Interviewer: The target is a bacterial DUF4357 domain-containing protein: MRNGQGIYANYKGRTYQAAVYSTGIIRLRGKKYLTPTAAAMSIVDSRTRNGWTFWMYKDGKGNLVPLKKLRK

The starting antibody Fv, numbered sequentially along each chain, is: VH: EVQLQQPGPVLVKPGASVRMSCKASGYTFTRYNMNWVKQSHGKSLEWIGIIEPRFGYTKYNQKFKGKATLTVDTSSSTAYMELNSLTSEDSAVYYCTREDYSEDSYGSLGYWGQGTSVTVSS VL: DVVLTQTPLSLPVNIGDQASISCKSTKSLLREDGKIFLDWYLQKPGQSPQLLIYLVSKRASGVPDRFSGSGSGTDFTLKISRVEAEDLGVYYCFQDDDPQTFGSGTKLEIK

Backbone model:
């Protein structure tokens, strides 16, 4: 992914946008999160949420796909 | 008031390990990442790594992987760094520094401990 | 690694002078989201570093307006319009990419 590339999530009728940096750090609403799961848990009111399925990116065709596609 | 308290100077022997503390007060410890920075005598500053206290996630400068280990104890609001297999090149001042998220800063290093001087001597 | 090279290494000044410090990056710090995470820190003698400027040009809380930052992509400048004795020390630029790196440092000192 490109440094500062946008990632997106829909939750309870809202779309959230974050940026992913080459460090793997995610910036969401100004704050740094070291993992996608940590960023997701700042939004959701539950104690668990898999950030790799919660966050989506635009692939080379412009489709929104879950971050987990980047792991394999 | 945000405070990061670090211990005073330590003298250690080559090959040993040292663990230094950074006791935080004046804020909610689990809400802010903690960074560590090395300042070698007469040299520039080097970023060592960052720890997220809520879950203990870490990221390290590759130069310090295997050398430094970052941990936290959330019950005492204390961050720790351990340096192993010490050599004279590890002699430095080590700072803990907390990110600042005032509306304009976006996680810059706004709060610093006073530093722990580590001297490795044979 | 991104290398930040500062010039000059040492900057002797008289009180009341203007001072200008350069920081050059080996690669562009401009991110796809349009942000440039370039900070300036001052380390006064015997003290820990303190944040002066973030996001290239924004002053940290309590920093006097005689400090200003500017720059683009790879070239950044910190200016002090009228140096005071409390401004003496070592200035570092800092970038927040992988890994985060500090500049080589510039010592501001009295002639």
């Amino acid at each position: 992914m490109r440094n500062g590339q946008g990632i997106y999530a829909n939750y309870k009728g809202r779309t959230y946008q974050a940026a992913v940096y080459s460090t793997g750090i995610i910036r969401l609403r100004g704050k740094k999160y070291l993992t996608p799961t940590a960023a997701a848990m700042s939004i959701v009111d539950s104690r668990t949420r898999n950030g790799w399925t919660f966050w989506m990116y635009k692939d080379g065709k412009g489709n929104l796909v879950p971050l987990k596609k980047l792991r394999k | 008031e945000v405070q990061l308290q670090q211990p005073g100077p330590v003298l250690v022997k080559p090959g040993a390990s040292v663990r230094m503390s950074c006791k935080a007060s004046g804020y909610t410890f689990t809400r802010y990442n903690m960074n560590w920075v090395k300042q070698s005598h007469g040299k520039s500053l080097e970023w060592i790594g960052i720890i997220e206290p809520r879950f203990g996630y870490t990221k390290y400068n590759q130069k310090f992987k295997g050398k430094a280990t970052l941990t936290v104890d959330t019950s005492s609001s204390t961050a720790y760094m351990e340096l192993n297999s010490l050599t004279s090149e590890d002699s430095a001042v080590y700072y803990c520094t907390r990110e600042d998220y005032s509306e304009d800063s976006y996680g810059s290093l706004g709060y610093w401990g006073q530093g722990t001087s580590v001297t490795v001597s044979s | 690694d991104v290398v930040l090279t500062q010039t000059p290494l040492s900057l002797p000044v008289n009180i009341g002078d203007q001072a200008s410090i350069s920081c050059k990056s080996t690669k562009s710090l401009l991110r796809e989201d349009g942000k440039i995470f370039l900070d300036w820190y001052l380390q006064k003698p015997g003290q820990s570093p303190q944040l002066l400027i973030y996001l290239v040009s924004k002053r940290a809380s309590g920093v006097p307006d005689r400090f200003s930052g500017s720059g683009s992509g790879t070239d950044f400048t910190l200016k002090i319009s009228r140096v005071e004795a409390e401004d003496l020390g070592v200035y570092y630029c800092f970038q927040d990419d992988d890994p985060q790196t500090f500049g080589s440092g510039t010592k501001l000192e009295i002639k």

All structures and binding effects here are computed, and would need experiments to confirm them.

What happens when VL proline 99 changes to histidine?

Designer: Predicted affinity decreases sharply. Pro99, in CDR-L3, has no lasting contact with the target, yet the variant cannot be placed reliably against it. The contacts don't explain this, though proline's rigidity may help shape the loop. The starting design remains the parent.

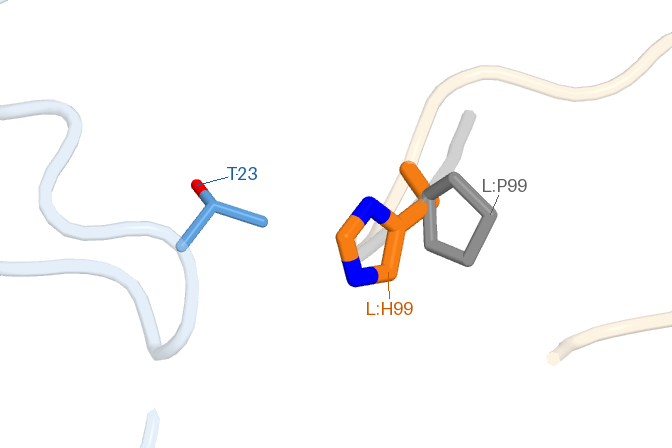
VL proline 99 to histidine near target Thr23, with the old side chain gray, the new one orange and the target blue. Dashes in these pictures mark polar contacts in a single prediction; the text goes by what most predictions agree on, which may be fewer bonds.

Interviewer: What about VH arginine 31 to valine with VH phenylalanine 55 to methionine?

Designer: There is a large decrease in predicted affinity, so neither is kept. Arg31 in CDR-H1 sits near the similarly charged target Lys31, while Phe55 in CDR-H2 rests against target Met41. Any benefit from removing the charge is apparently outweighed, but the modelled complex is too uncertain to show how.

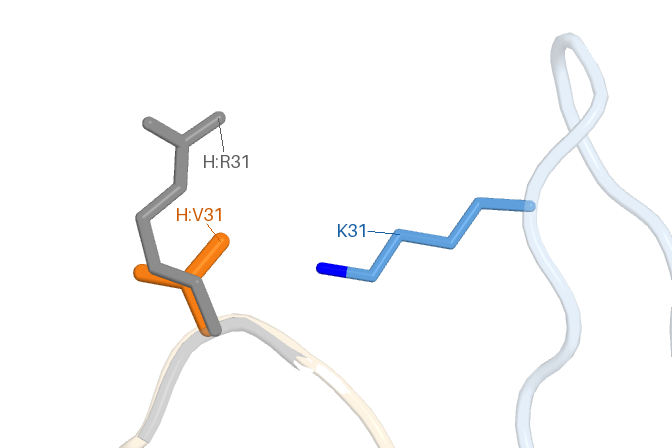
VH arginine 31 to valine, beside target Lys31.

Interviewer: And VL glutamate 32 to arginine with VL aspartate 97 to glutamate?

Designer: Predicted affinity decreases, and the parent stays. Glu32 in CDR-L1 forms a salt bridge with target Arg2 and a backbone hydrogen bond with target Asn3. Arginine loses these and puts a positive charge beside Arg2, which probably repels it. In CDR-L3, the longer Glu97 keeps aspartate's hydrogen bond to target Asn3 but loses that to Ser22. Either mutation could be responsible.

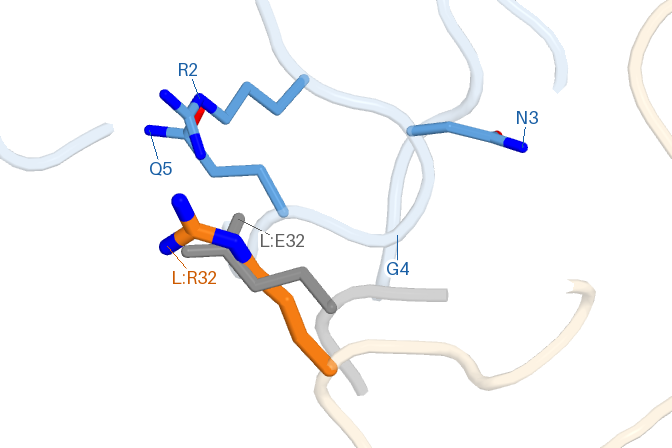
VL glutamate 32 to arginine, with target Arg2, Asn3, Gly4 and Gln5.

Interviewer: How does VH isoleucine 51 to phenylalanine fare alongside VL aspartate 97 to tryptophan?

Designer: Predicted affinity decreases steeply, and both are dropped. VH Ile51 only grazes target Leu34, whereas VL Asp97 hydrogen-bonds to target Asn3 and Ser22. No dependable binding arrangement emerges. An aromatic ring might distort CDR-H2 or crowd the polar site at CDR-L3.

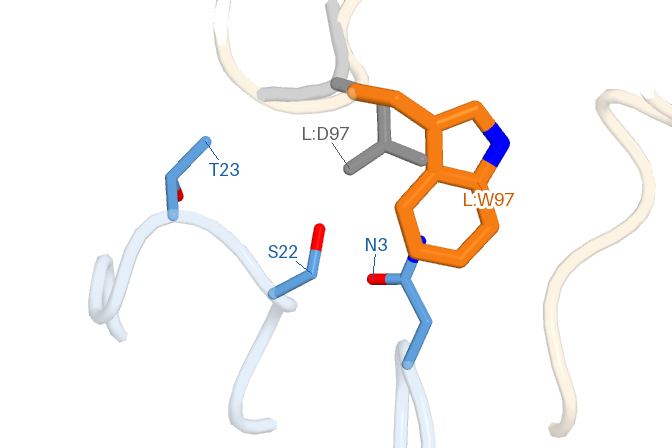
VL aspartate 97 to tryptophan, near target Asn3, Ser22 and Thr23.

Interviewer: What about VH glutamate 52 to glutamine with VL aspartate 98 to lysine?

Designer: That pair greatly decreases predicted affinity and is discarded. VH Glu52 lies against target Leu34 and hydrogen-bonds to its backbone, and VL Asp98 touches target Thr23. The variant's placement is unclear. Both mutations make the binder more positive, which may suit this lysine- and arginine-rich surface poorly.

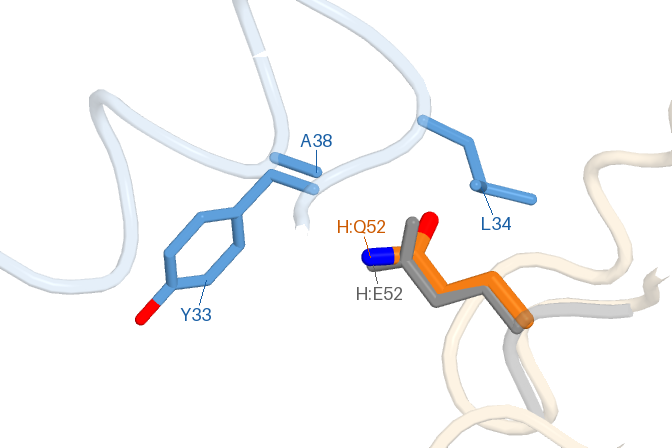
VH glutamate 52 to glutamine, with target Tyr33, Leu34 and Ala38.

Interviewer: And VL glutamate 32 to aspartate alone?

Designer: Predicted affinity is essentially unchanged, so Glu32 stays. The shorter acid preserves the salt bridge to target Arg2, the packing against Arg2 and Gly4, and the backbone bond to Asn3. Either length seems to fit.

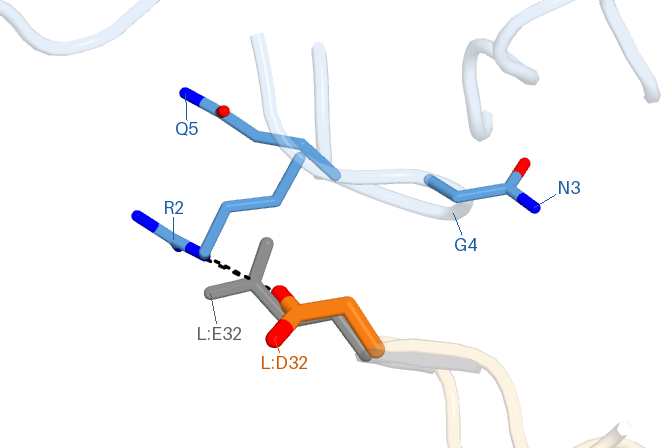
VL glutamate 32 to aspartate, alongside target Arg2 through Gln5.

Interviewer: What does VH tyrosine 106 to glutamine do?

Designer: It increases predicted affinity, and this variant becomes the parent. Both residues at this CDR-H3 position make a backbone hydrogen bond to target Arg27 and lie against Gly30, so the ring appears dispensable. Elsewhere, VL Arg31 now sits near target Arg27, a pairing of like charges. These contacts don't account for the gain.

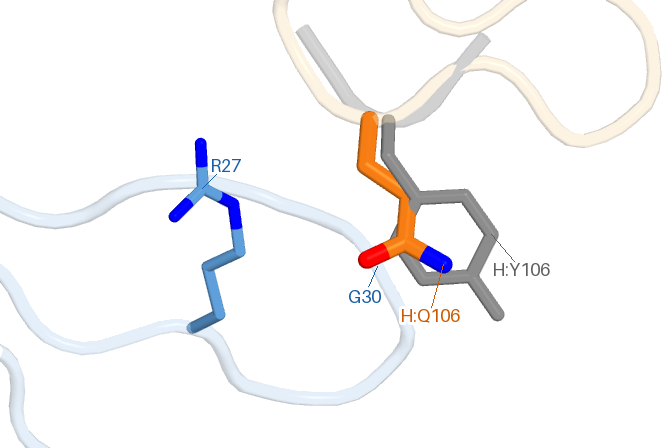
VH tyrosine 106 to glutamine, beside target Arg27 and Gly30.

Interviewer: How about VH glutamate 52 to leucine with VH serine 105 to asparagine?

Designer: Predicted affinity decreases greatly, and neither carries forward. In the parent, Glu52 rests on target Leu34, and Ser105 in CDR-H3 just brushes target Gly30. The variant has no trustworthy modelled fit. Both replacements of Glu52 accompany large losses, suggesting that the acid matters, but each comes with another mutation.

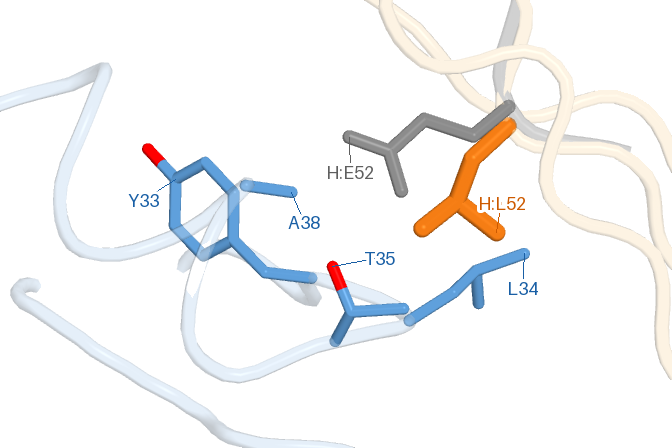
VH glutamate 52 to leucine, near target Tyr33, Leu34, Thr35 and Ala38.

Interviewer: And VL arginine 31 to leucine with VL aspartate 98 to asparagine?

Designer: Predicted affinity increases, and both join the parent. Leu31 in CDR-L1 keeps arginine's packing against target Asn3 and Tyr21 without bringing a positive charge near Arg27. VL Asn98 trades contact with target Thr23 for a hydrogen bond to Asn3. Nearby, VL Glu32 and Asp33 gain contact with target Gln5 and Ala19 respectively, although VH Lys59 and VL Asp97 give up some interactions. Less repulsion and the new bond are both plausible causes, and this variant cannot separate them.

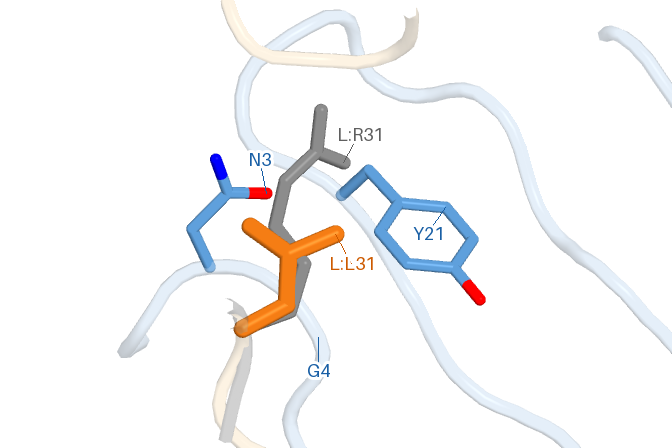
VL arginine 31 to leucine, with target Asn3, Gly4 and Tyr21.

Interviewer: What follows from VH isoleucine 50 to leucine with VL aspartate 97 to tryptophan?

Designer: A large decrease in predicted affinity, so the parent stands. VH Ile50 contacts target Leu34. VL Asp97 now has a backbone hydrogen bond to target Asn3, packing against Tyr21 and a salt bridge with Arg27. The variant's geometry is unresolved. Tryptophan again may be too bulky, though altered branching at VH position 50 could also contribute.

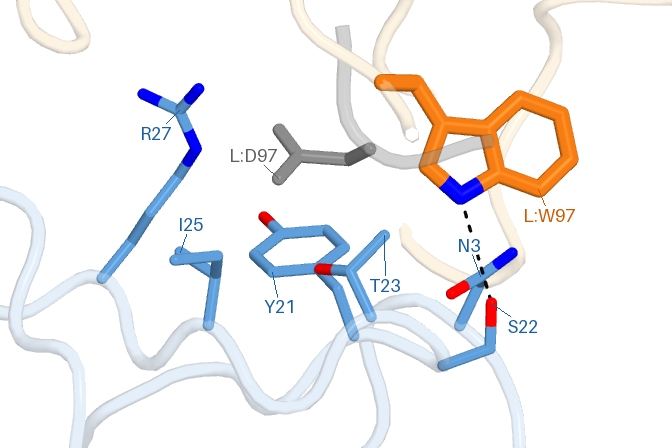
VL aspartate 97 to tryptophan, among target Asn3, Tyr21, Thr23 and Arg27.

Interviewer: And VL aspartate 97 to asparagine by itself?

Designer: Predicted affinity holds about level, and the mutation is not adopted. The amide replaces the salt bridge to target Arg27 with a hydrogen bond, retains the Asn3 and Tyr21 contacts, and adds a backbone bond to Ser22. Negative charge here therefore seems optional.

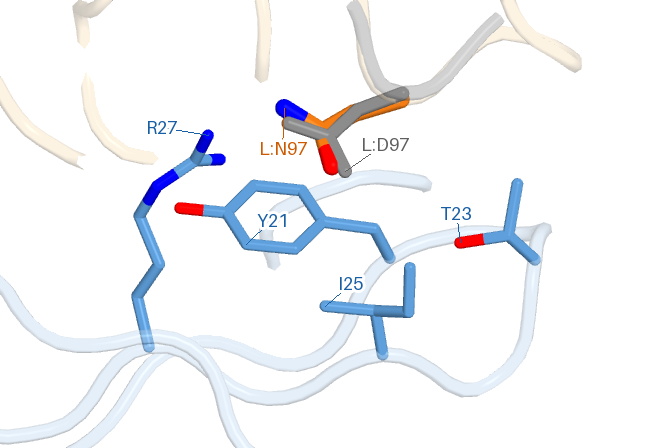
VL aspartate 97 to asparagine, near target Tyr21, Thr23, Ile25 and Arg27.

Interviewer: What about VL lysine 35 to tyrosine with VL aspartate 97 to serine?

Designer: Together they increase predicted affinity, giving a new parent. Neither residue at position 35, in CDR-L1, consistently touches the target. The small Ser97 keeps the backbone bond to target Asn3 but gives up Tyr21 and Arg27. Meanwhile, VH Lys59 gains packing against target Ile25 and a hydrogen bond to the Leu34 backbone, and VH Gln106 settles against target Arg27. Serine may let the interface adjust, or losing lysine's charge may help near a basic target. Neither mutation can be credited alone.

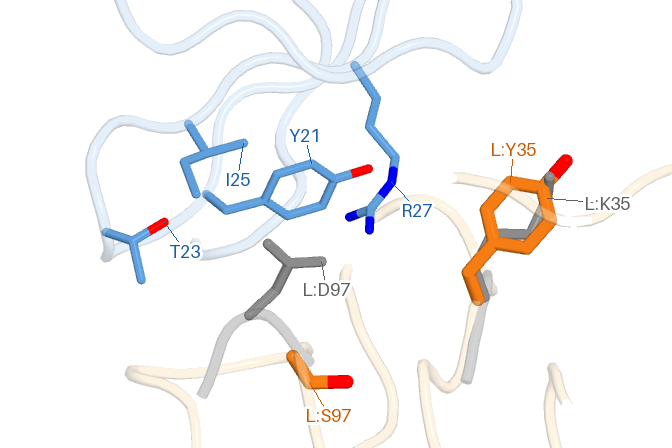
VL aspartate 97 to serine and lysine 35 to tyrosine, with target Tyr21, Thr23, Ile25 and Arg27.

Interviewer: How does VH phenylalanine 55 to tryptophan fare?

Designer: There is little change in predicted affinity, so Phe55 remains. Either ring lies against target Met41. Methionine generally pairs well with aromatic faces, and the larger ring appears to add nothing.

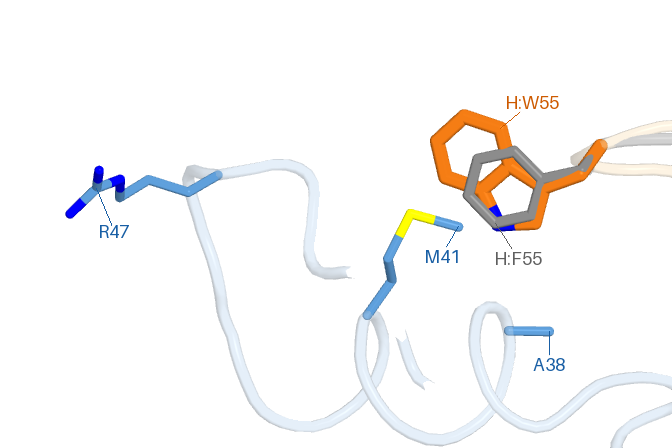
VH phenylalanine 55 to tryptophan, beside target Ala38, Met41 and Arg47.

Interviewer: And VL glutamate 32 to tyrosine?

Designer: Predicted affinity stays about the same, and the parent keeps glutamate. Tyrosine hydrogen-bonds to target Arg2 in place of the salt bridge, preserving the packing along Arg2, Gly4 and Gln5 and the backbone bond to Asn3. This suggests that a neutral partner for Arg2 suffices.

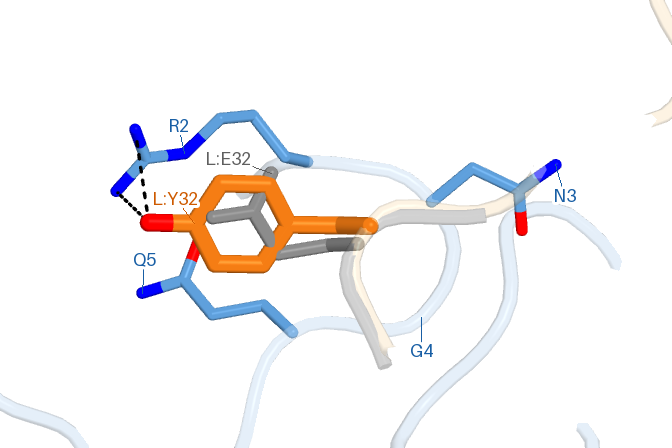
VL glutamate 32 to tyrosine, alongside target Arg2 through Gln5.

Interviewer: What about VH arginine 31 to proline with VH glycine 107 to asparagine?

Designer: Predicted affinity decreases, so both are left out. VH position 31 only skims target Lys31 either way. In CDR-H3, Gly107 hardly reaches target Lys32, whereas Asn107 presses against Arg27 and Lys32, and VH Glu99 gains a salt bridge to that lysine. However, hydrogen bonds involving backbone disappear between VH Lys59 and target Leu34, VH Tyr101 and target Lys32, and VH Gln106 and target Arg27. The added side chain may displace more useful interactions than it creates, or proline may strain CDR-H1.

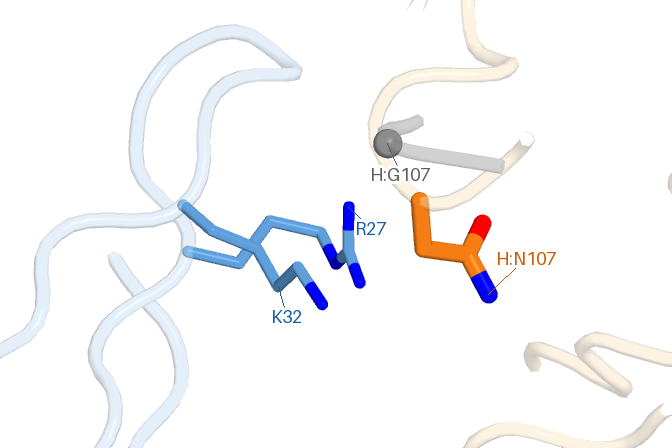
VH glycine 107 to asparagine, with target Arg27 and Lys32.

Interviewer: Which design comes out best overall?

Designer: The one carrying VH tyrosine 106 to glutamine and, in VL, arginine 31 to leucine, lysine 35 to tyrosine, aspartate 97 to serine and aspartate 98 to asparagine. Its predicted affinity increases greatly over the start, and its interface is modelled with confidence.

Its sequence is: VH: EVQLQQPGPVLVKPGASVRMSCKASGYTFTRYNMNWVKQSHGKSLEWIGIIEPRFGYTKYNQKFKGKATLTVDTSSSTAYMELNSLTSEDSAVYYCTREDYSEDSQGSLGYWGQGTSVTVSS VL: DVVLTQTPLSLPVNIGDQASISCKSTKSLLLEDGYIFLDWYLQKPGQSPQLLIYLVSKRASGVPDRFSGSGSGTDFTLKISRVEAEDLGVYYCFQDSNPQTFGSGTKLEIK

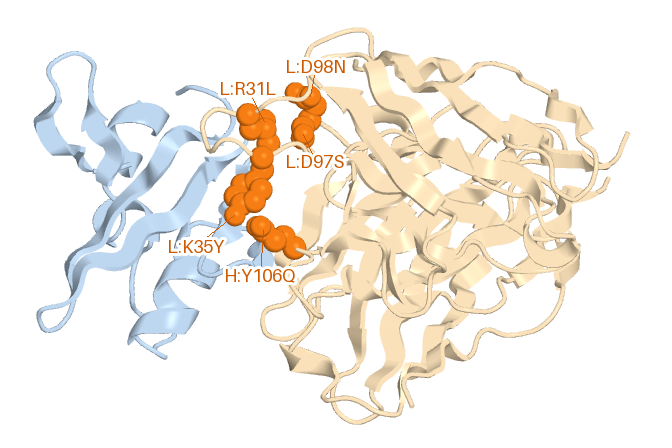
The final complex, with the target pale blue, the binder pale orange and side chains that differ from the start as orange spheres.

Interviewer: What does this target want from a binder?

Designer: In VH, the predictions favor hydrophobic cover for target Leu34 from Ile50 and Tyr57, and an aromatic at position 55 against target Met41. VH Asn33, Glu52, Lys59 and Tyr101 supply hydrogen bonds to the target's backbone, and glutamine is preferred to tyrosine at 106.

In VL, Asp96 pairs with target Arg27 and Lys32, while Leu31, Asp33 and Phe37 meet target Tyr21. VL position 32 accepts an acid or tyrosine facing target Arg2. The favored VL combination has uncharged residues at 31 and 35 and compact polar ones at 97 and 98, though those gains come in pairs.

The predictions argue against positive charge at VL 32 or 98, tryptophan at VL 97, replacing VH Glu52 and enlarging VH Gly107, all on evidence from paired mutations. Histidine in place of VL Pro99, which touches target Thr23 in the final design, sharply decreases predicted affinity on its own.